# A helical minibinder and its variants against a Burkholderia SMI1/KNR4 protein

The starting design is a helical minibinder of 75 residues that sits against an SMI1/KNR4 family protein from Burkholderia. All structures and binding outcomes here come from computation, and none has been measured.

Target sequence: MEVGKFANCASGISVVDFENVEKDLGYTLPVAFRVQYLASNGGNPVNALFKNEDCGEPLEVVGFYPIKYNTSAYETKDSLLLEHYRVMFGRGVIPANLLPFAHDPGGNFFCIDMSDGEVVFYATDALDPDLSAEENHAAVQIVLASSFESFMNQLSGDANFDSSEWPED

Starting binder sequence: NELLERARRLLERLEEALESGRLEEYLARTQAIMERLRAEARESGDPEYLREYRRLAFAYYKLMREYARKKKRQR

A model of the two together, with the target as the first chain:
């Protein structure tokens, strides 16, 4: 299993740090997700575009939320993976089984469905305040990949939208 | 297969639904077809179900965003 390359990662975490997140969530997270975070605690993927033959436009992955050690210098709101989940679930934005681990430029989420391991795009930009939370939760999910490993394998670095190098100067 | 053919026909109609302002009519129908495709992809292992799911889901997402934008303007 290959790990993705990331820039601007937070400080490294231990196995215990990762396991504490699993205990708090009440789920065991996919092995590929664990391996990735132990290698790179959050950060900006170098290969930042999710694309495959069936999607019309690539989706840009701006950054993964760190499990521990904030990286406020990267312009994301200071949210650790678990804290971000708790806020989003507590506000009714997401259903309990979706764990947002990354986001796009518009504030949409890339989530693991903790019940089956699928990776889901969660279109927060399409949420409708006139719908119930349950209706919204069902309406804005798009399955991108059957597993986190498959999701990571579909990331490409061929992008004009890679903001980690954008406006270099 | 009947499910795949239904999904393909629905995909063809989604752009028209946005232009006609009839997206509400298609919301529940499209969600139901997407749910069936997702379930069949998991159960059968046939990659064509996930392929048609993704095509339909991304077209639907585009239209749903446009519908949400238009709805906000009507307030």
């Amino acid at each position: 299993m290959e790990v993705g390359k990331f820039a601007n990662c937070a400080s490294g975490i231990s196995v215990v740090d990762f396991e504490n997140v699993e205990k708090d969530l009440g789920y065991t997270l996919p092995v590929a997700f664990r391996v990735q975070y132990l290698a790179s605690n959050g950060g900006n993927p170098v290969n930042a575009l999710f694309k495959n033959e069936d999607c019309g436009e690539p989706l840009e992955v701006v950054g993964f939320y760190p499990i521990k050690y904030n990286t406020s210098a990267y312009e994301t709101k200071d949210s650790l993976l678990l804290e971000h989940y708790r806020v989003m679930f507590g506000r009714g934005v997401i259903p309990a089984n979706l764990l947002p681990f990354a986001h796009d430029p518009g504030g949409n989420f890339f989530c693991i469905d903790m019940s089956d391991g699928e990776v889901v795009f969660y279109a927060t930009d399409a949420l409708d305040p006139d719908l119930s939370a349950e209706e919204n939760h069902a309406a804005v999910q798009i399955v991108l990949a059957s597993s986190f490993e498959s999701f990571m394998n579909q990331l490409s670095g061929d992008a004009n939208f890679d903001s980690s190098e954008w406006p270099e100067d | 297969n009947e499910l795949l053919e239904r999904a393909r026909r629905l995909l063809e109609r989604l752009e028209e639904a946005l232009e006609s302002g009839r997206l509400e009519e298609y919301l529940a129908r499209t969600q139901a077809i997407m749910e069936r495709l997702r379930a069949e992809a998991r159960e059968s292992g046939d990659p064509e179900y996930l392929r048609e799911y993704r095509r339909l889901a991304f077209a639907y997402y585009k239209l749903m965003r446009e519908y949400a934008r238009k709805k906000k303007r009507q307030r």

Helix 3 of the binder supplies most of the interface. At its beginning, R51, R54 and R55 gather around target D54, while Y53 hydrogen-bonds to the backbone of target V143. In the middle, F58 and Y61 meet nonpolar side chains on the target's strands. Farther along, R65 pairs with target D125, and K71 and the terminal R75 reach the loop carrying target D128 and D130. From helix 2, R38 and R42 form salt bridges with target E118.

Each candidate is built from, and compared with, the working design, meaning the best one so far. Target residues are always labelled as such, and all others belong to the binder.

## Helix 3 and the contacts at either end

Candidate 1 is A68V. With this replacement, the binder is expected to bind more tightly. Alanine, late in helix 3, only grazes target A126, whereas valine rests against target A126, L127 and D128. Its extra methyl groups probably fill spare room where a target helix runs into a loop. Nearby, Y61 gains contact with target A126, while M64 eases away from target A126, A139 and V140. A68V enters the working design.

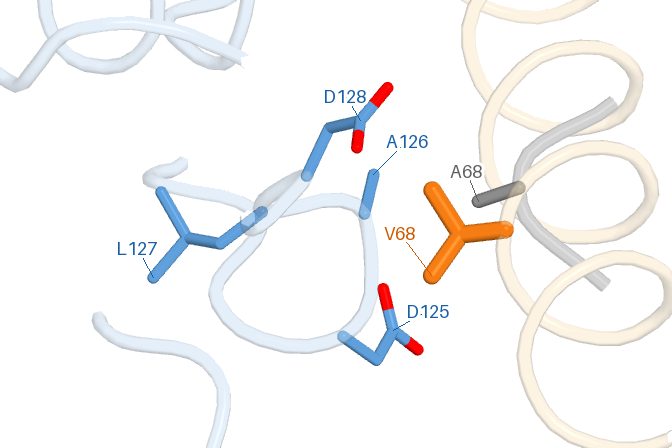
A68V beside target D125, A126, L127 and D128, with the old side chain in gray, the new one in orange and target residues in blue. The close-ups each come from a single predicted structure, whose polar contacts are dashed; a bond that most other predictions lack is treated as absent in the text.

Candidate 2 is Y53M+M64S. Our calculations indicate that the pair strongly disfavors complex formation. Y53 lies against target V143 and hydrogen-bonds to its backbone, while methionine, lacking both ring and hydroxyl, finds no lasting contact. Position 64 brushes target A126 before and after. The salt bridge from R38 to target E118 also goes, as does the hydrogen bond from R54 to the backbone of target L144. A looser hold on the strands is a plausible cause, though neither replacement is isolated. Both are dropped.

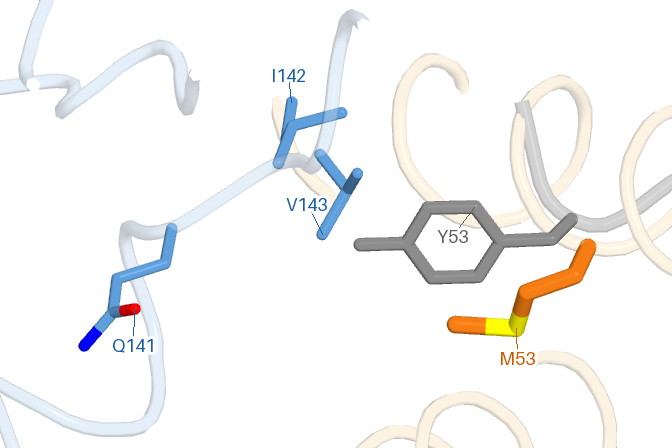
Y53M beside target Q141, I142 and V143.

Candidate 3 is R38H+Y53M. Under these replacements, predicted affinity goes down. R38 pairs with target E118 and leans on target V143, but the shorter, mostly neutral histidine only skims that valine. M53 again makes no stable contact, and R54 again loses its bond to target L144. The shared Y53M suggests that the tyrosine matters, although the lost arginine could also contribute. The working design stays as it is.

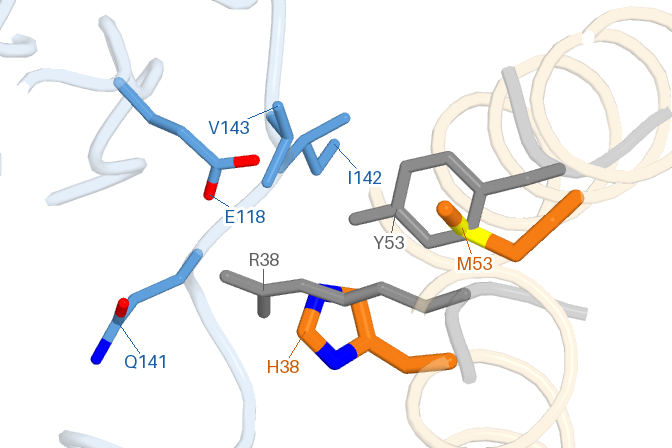
R38H+Y53M with target E118, Q141, I142 and V143.

Candidate 4 is K71N. Introducing it is predicted to lower binding. Near the end of helix 3, lysine forms salt bridges with target D128 and D130. Asparagine is shorter and uncharged, and holds neither. R75 also loses its pairing with target D130, and new packing of K72 against target D128 and P129 apparently cannot compensate. This acidic loop seems to reward a positive charge on a long side chain, and K71 stays.

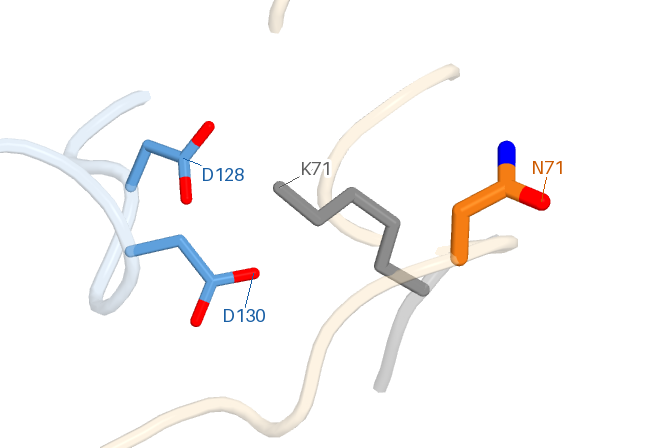
K71N facing target D128 and D130.

Candidate 5 is R42Y. Set against the working design, the variant is predicted to bind about the same. In the working design, this helix 2 arginine has only a marginal contact with target E118, and tyrosine has no persistent partner at all. There is probably little to lose here. Elsewhere, L27 meets target A139, while E24 comes near the like charges of target D128 and D130. The replacement is not carried forward.

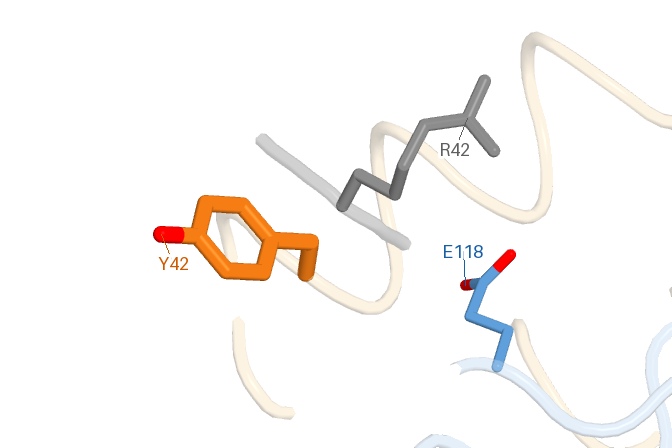
R42Y near target E118.

## Helix 3 across the target's nonpolar patch

Candidate 6 is F58A. With this replacement, the binder is expected to bind far less tightly. The phenylalanine ring sits among target C55, L59, I142 and L144, a hydrophobic group that a lone methyl could hardly cover. The variant cannot be placed on the target with confidence, so its contacts are unknown. The result suggests that F58 anchors the interface, and the working design keeps it.

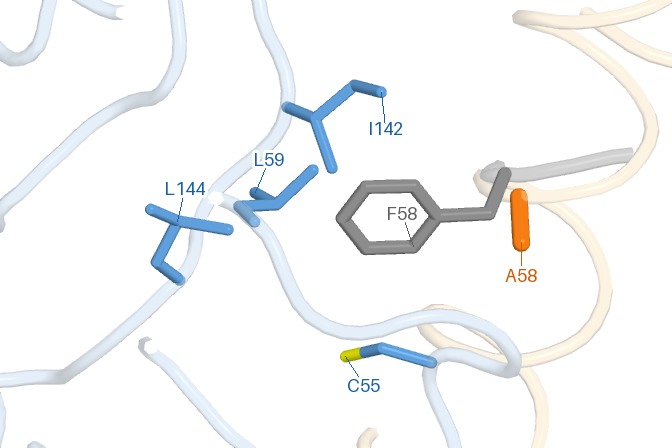
F58A laid onto the earlier design's pose, with target C55, L59, I142 and L144.

Candidate 7 is A57P+V68Q. Our calculations indicate that the combination heavily disfavors complex formation. In the working design, A57 touches target I142, and V68 fits against target A126, L127 and D128. No reliable arrangement emerges for the variant. Proline lacks a backbone amide hydrogen and may distort helix 3, while glutamine puts a longer, polar group where valine fits. Either could be responsible, and neither is kept.

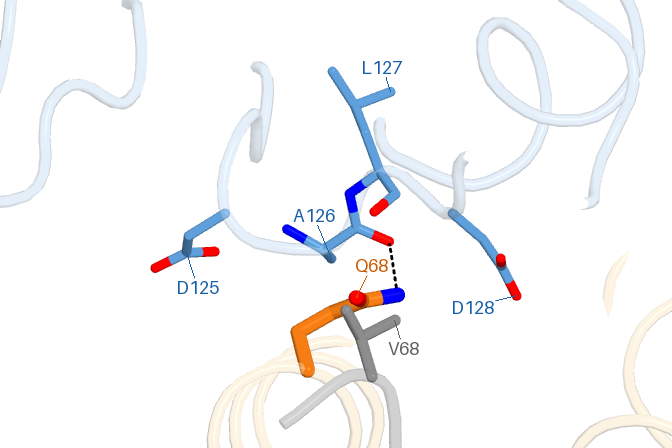
V68Q with target D125, A126, L127 and D128.

Candidate 8 is F58I. Under this replacement, computed affinity falls sharply. Isoleucine retains contact with target C55 but gives up target L59, I142 and L144. Hydrophobic character alone therefore seems insufficient. A shorter side chain that branches next to the backbone probably cannot span the patch as the flat ring does. F58 remains.

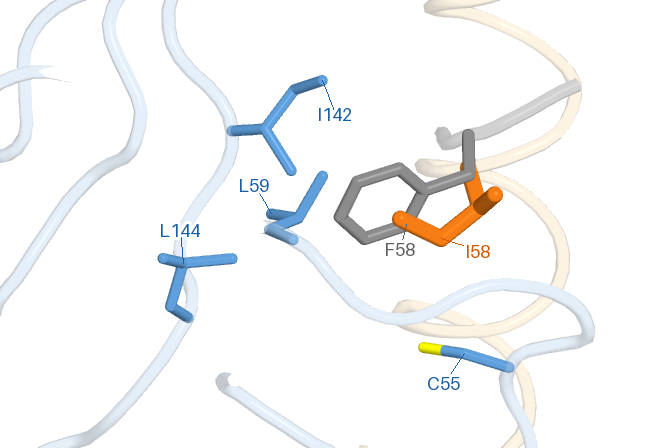
F58I among target C55, L59, I142 and L144.

Candidate 9 is F58L+Y61K. Introducing the pair is predicted to lower binding greatly. Alongside the contacts of F58, Y61 covers target F121, A123, D125, A126 and I142, and hydrogen-bonds to that aspartate. With both rings gone, the model gives no trustworthy placement. Lysine could in principle pair with target D125, but would be a poor cover for the nonpolar surface beside it. The cost cannot be divided between the replacements, and both are set aside.

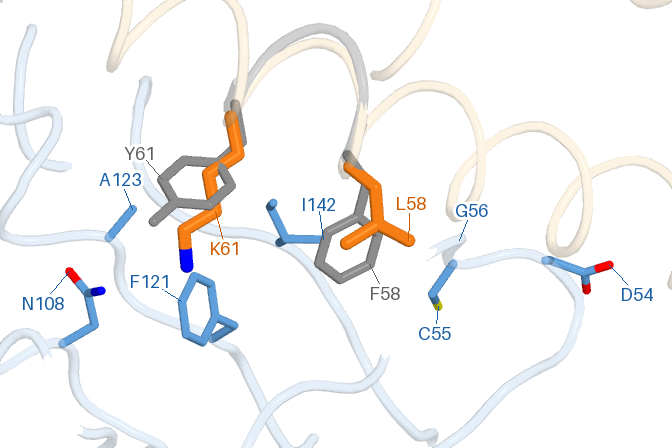
F58L+Y61K laid onto the earlier design's pose, with target D54, C55, G56, N108, F121, A123 and I142.

## Helix 2 and the rim of the site

Candidate 10 is L23F+Y60R. Compared with the working design, this variant is predicted to bind much more tightly. Y60, on helix 3, only brushes target A139, whereas arginine hydrogen-bonds to that residue's backbone, a role suited to a long, flexible donor. Position 23, on helix 2, has no steady contact as either leucine or phenylalanine, so any effect there is presumably indirect. Q31 gains a hydrogen bond to the backbone of target A138, although E24 approaches the like charges of target D128 and D130. The new backbone bonds may explain the gain, but neither replacement can be credited alone. Both join A68V in the working design.

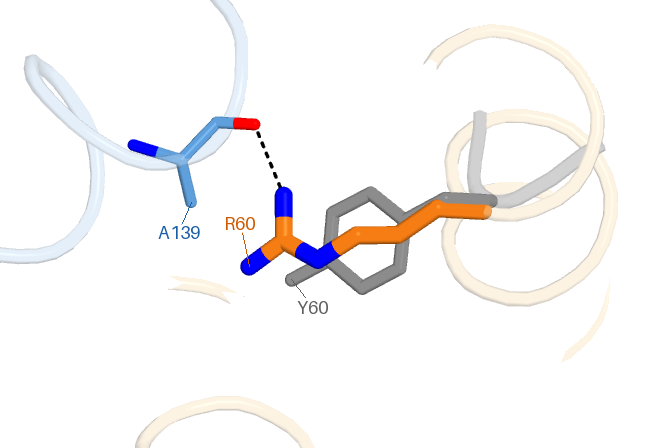
Y60R beside target A139.

Candidate 11 is R51L+Y67W. With this pair, the binder is expected to bind about as tightly. R51 lies against target D54, while leucine only skims target D54 and C55. At the other end of helix 3, either ring at position 67 just grazes target D128. Y53 gains contact with target I142, but Q31 loses its bond to target A138 and R42 its salt bridge to target E118. These shifts may be minor or may offset one another. The working design is unchanged.

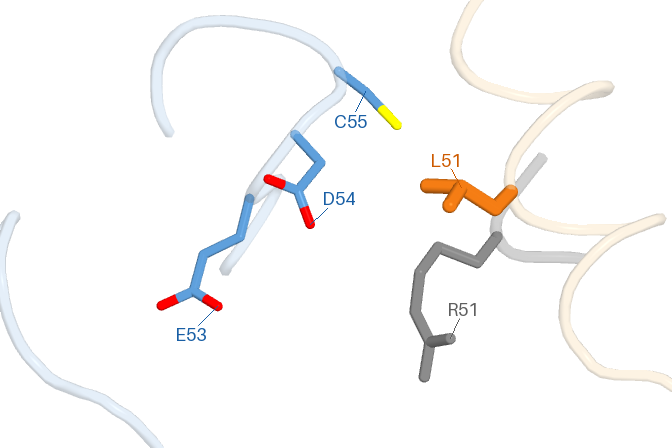
R51L near target E53, D54 and C55.

Candidate 12 is R38Y+R51K. Our calculations indicate that these replacements favor complex formation. At position 38, tyrosine trades the salt bridge with target E118 for a hydrogen bond and lies against both target E118 and V143. At position 51, lysine exchanges arginine's contact with target D54 for a salt bridge to target E53. A ring tipped with a hydroxyl plausibly suits the mixed strand surface, and lysine the acidic loop, though their shares are unresolved. R60 loses its bond to target A139, so that bond appears dispensable here. Both replacements are carried forward.

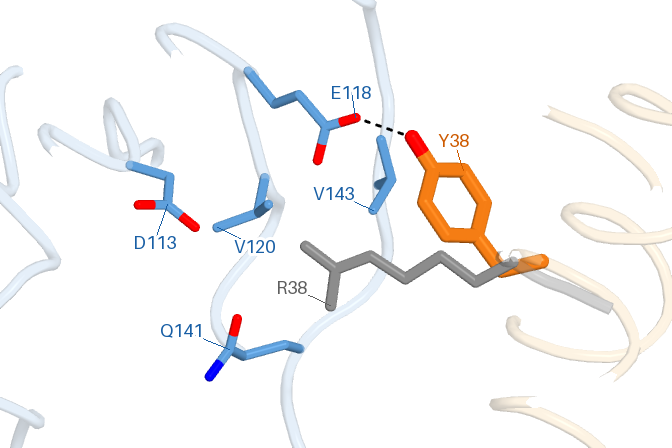
R38Y with target D113, E118, V120, Q141 and V143.

## The target's strands and flanking loops

Candidate 13 is Y38G+V68W. Under this pair, modelled affinity drops steeply. Glycine removes the contacts of Y38 with target E118 and V143, and may also destabilize helix 2. Tryptophan meets target P129 instead of valine's current partners, target A126 and D128, and R65 loses its salt bridge to target D125. The indole may be too large for the space valine occupies, but the loss at position 38 confounds that reading. Neither is adopted.

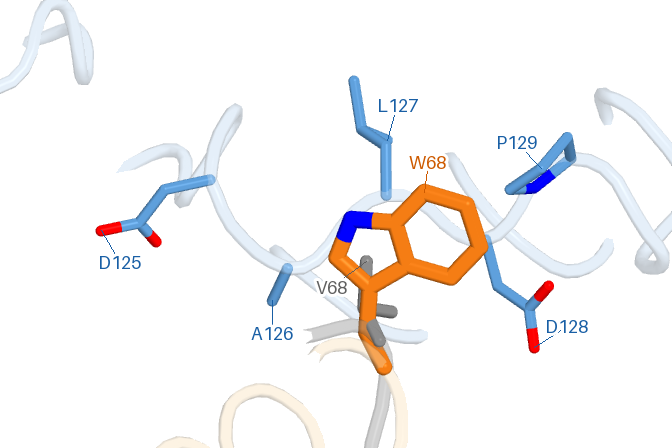
V68W beside target D125, A126, L127, D128 and P129.

Candidate 14 is Y38W+F58V. Introducing these replacements is expected to weaken binding severely. Tryptophan preserves a hydrogen bond to target E118 and touches target V143 and A145. F58 by now contacts target N52, C55, L59, F121, I142 and L144, of which valine keeps only the cysteine. The binder shifts on the target, and Q31 and K51 lose their polar links to target A138 and E53, respectively. The single replacements at position 58 make valine the likelier cause, without clearing tryptophan. The working design keeps Y38 and F58.

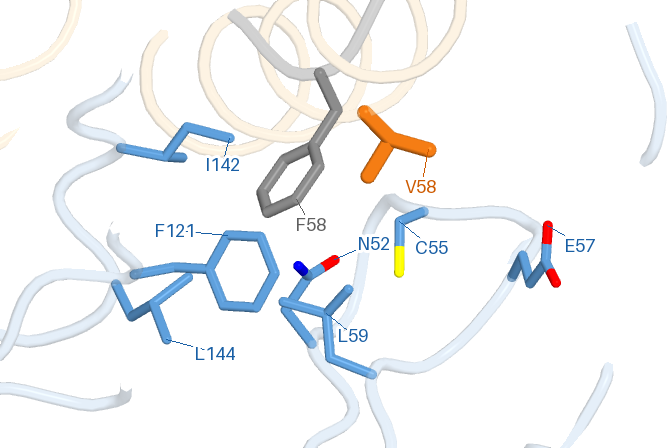
F58V among target N52, C55, E57, L59, F121, I142 and L144.

Candidate 15 is Y67V. Against the working design, the variant is predicted to bind more weakly. Tyrosine and valine both make only glancing contact with target D128, so the local contacts do not explain the result. Farther away, Q31 lets go of target A138, and K51 moves from target E53 to target D54. Valine's lower preference for helices might unsettle the binder, but this is conjecture. Y67 stays.

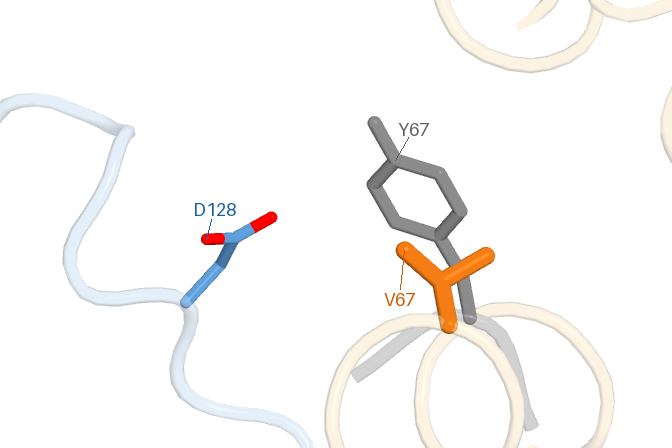
Y67V near target D128.

Candidate 16 is R55Y+M64W. With these helix 3 replacements, the binder is expected to bind much less tightly. Tyrosine keeps arginine's contact with target D54 but removes a positive charge beside that acidic loop. M64 touches target A126 and A139, and tryptophan adds target L131 and V140, plus a hydrogen bond to the backbone of target A126. R60 regains its bond to target A139, while K51 loses its salt bridge to target E53. The contacts do not readily explain so large a loss, though poorer charge matching or crowding could contribute. The pair is dropped.

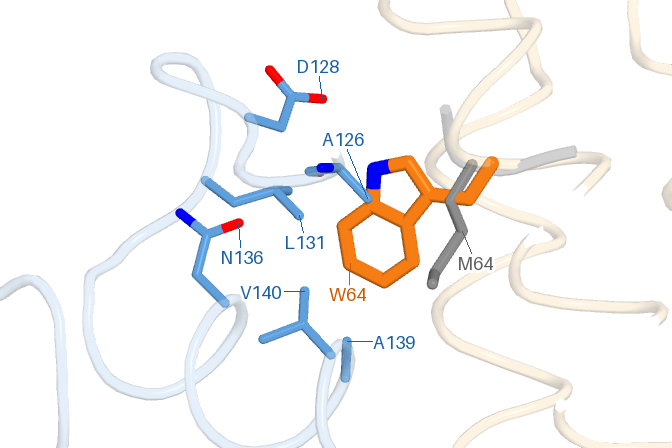
M64W with target A126, D128, L131, N136, A139 and V140.

## The whole interface

The best design in the series is candidate 12, which carries L23F+R38Y+R51K+Y60R+A68V and is predicted to bind far more tightly than the start.

Final binder sequence: NELLERARRLLERLEEALESGRFEEYLARTQAIMERLYAEARESGDPEYLKEYRRLAFARYKLMREYVRKKKRQR

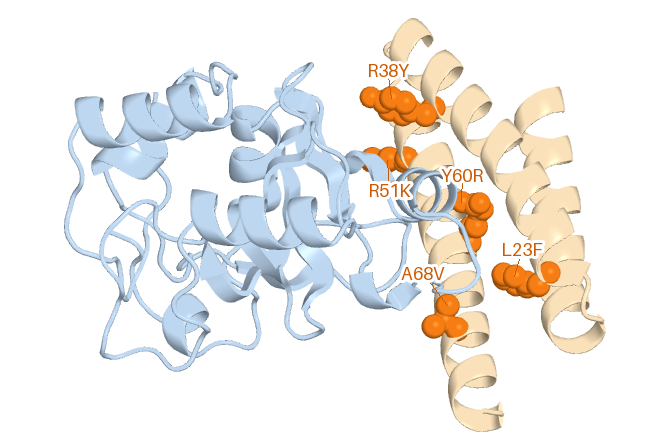
The whole final complex, with the target in pale blue, the binder in pale orange and side chains that differ from the start as orange spheres.

The predictions favor an aromatic centre on helix 3. The clearest case is F58 against target L59, I142 and L144, where alanine and isoleucine each fare far worse. Y53 and Y61 combine ring packing with hydrogen bonds to target V143 and D125, respectively, though their support comes only from paired replacements. Beside target A126, valine is favored over alanine at position 68.

Around that centre, the predictions favor long, positive side chains facing the acidic loops, most clearly K71 at target D128 and D130. K51, R55, R65 and R75 fit the same pattern. Y38 with K51, and F23 with R60, are favored as pairs, while position 42 tolerates tyrosine.

The predictions argue against shrinking F58, removing the charge at position 71 or putting valine at position 67. More tentatively, they discourage proline or glycine within the contacting helices and tryptophan at positions 64 and 68, even where the larger side chain reaches new parts of the target.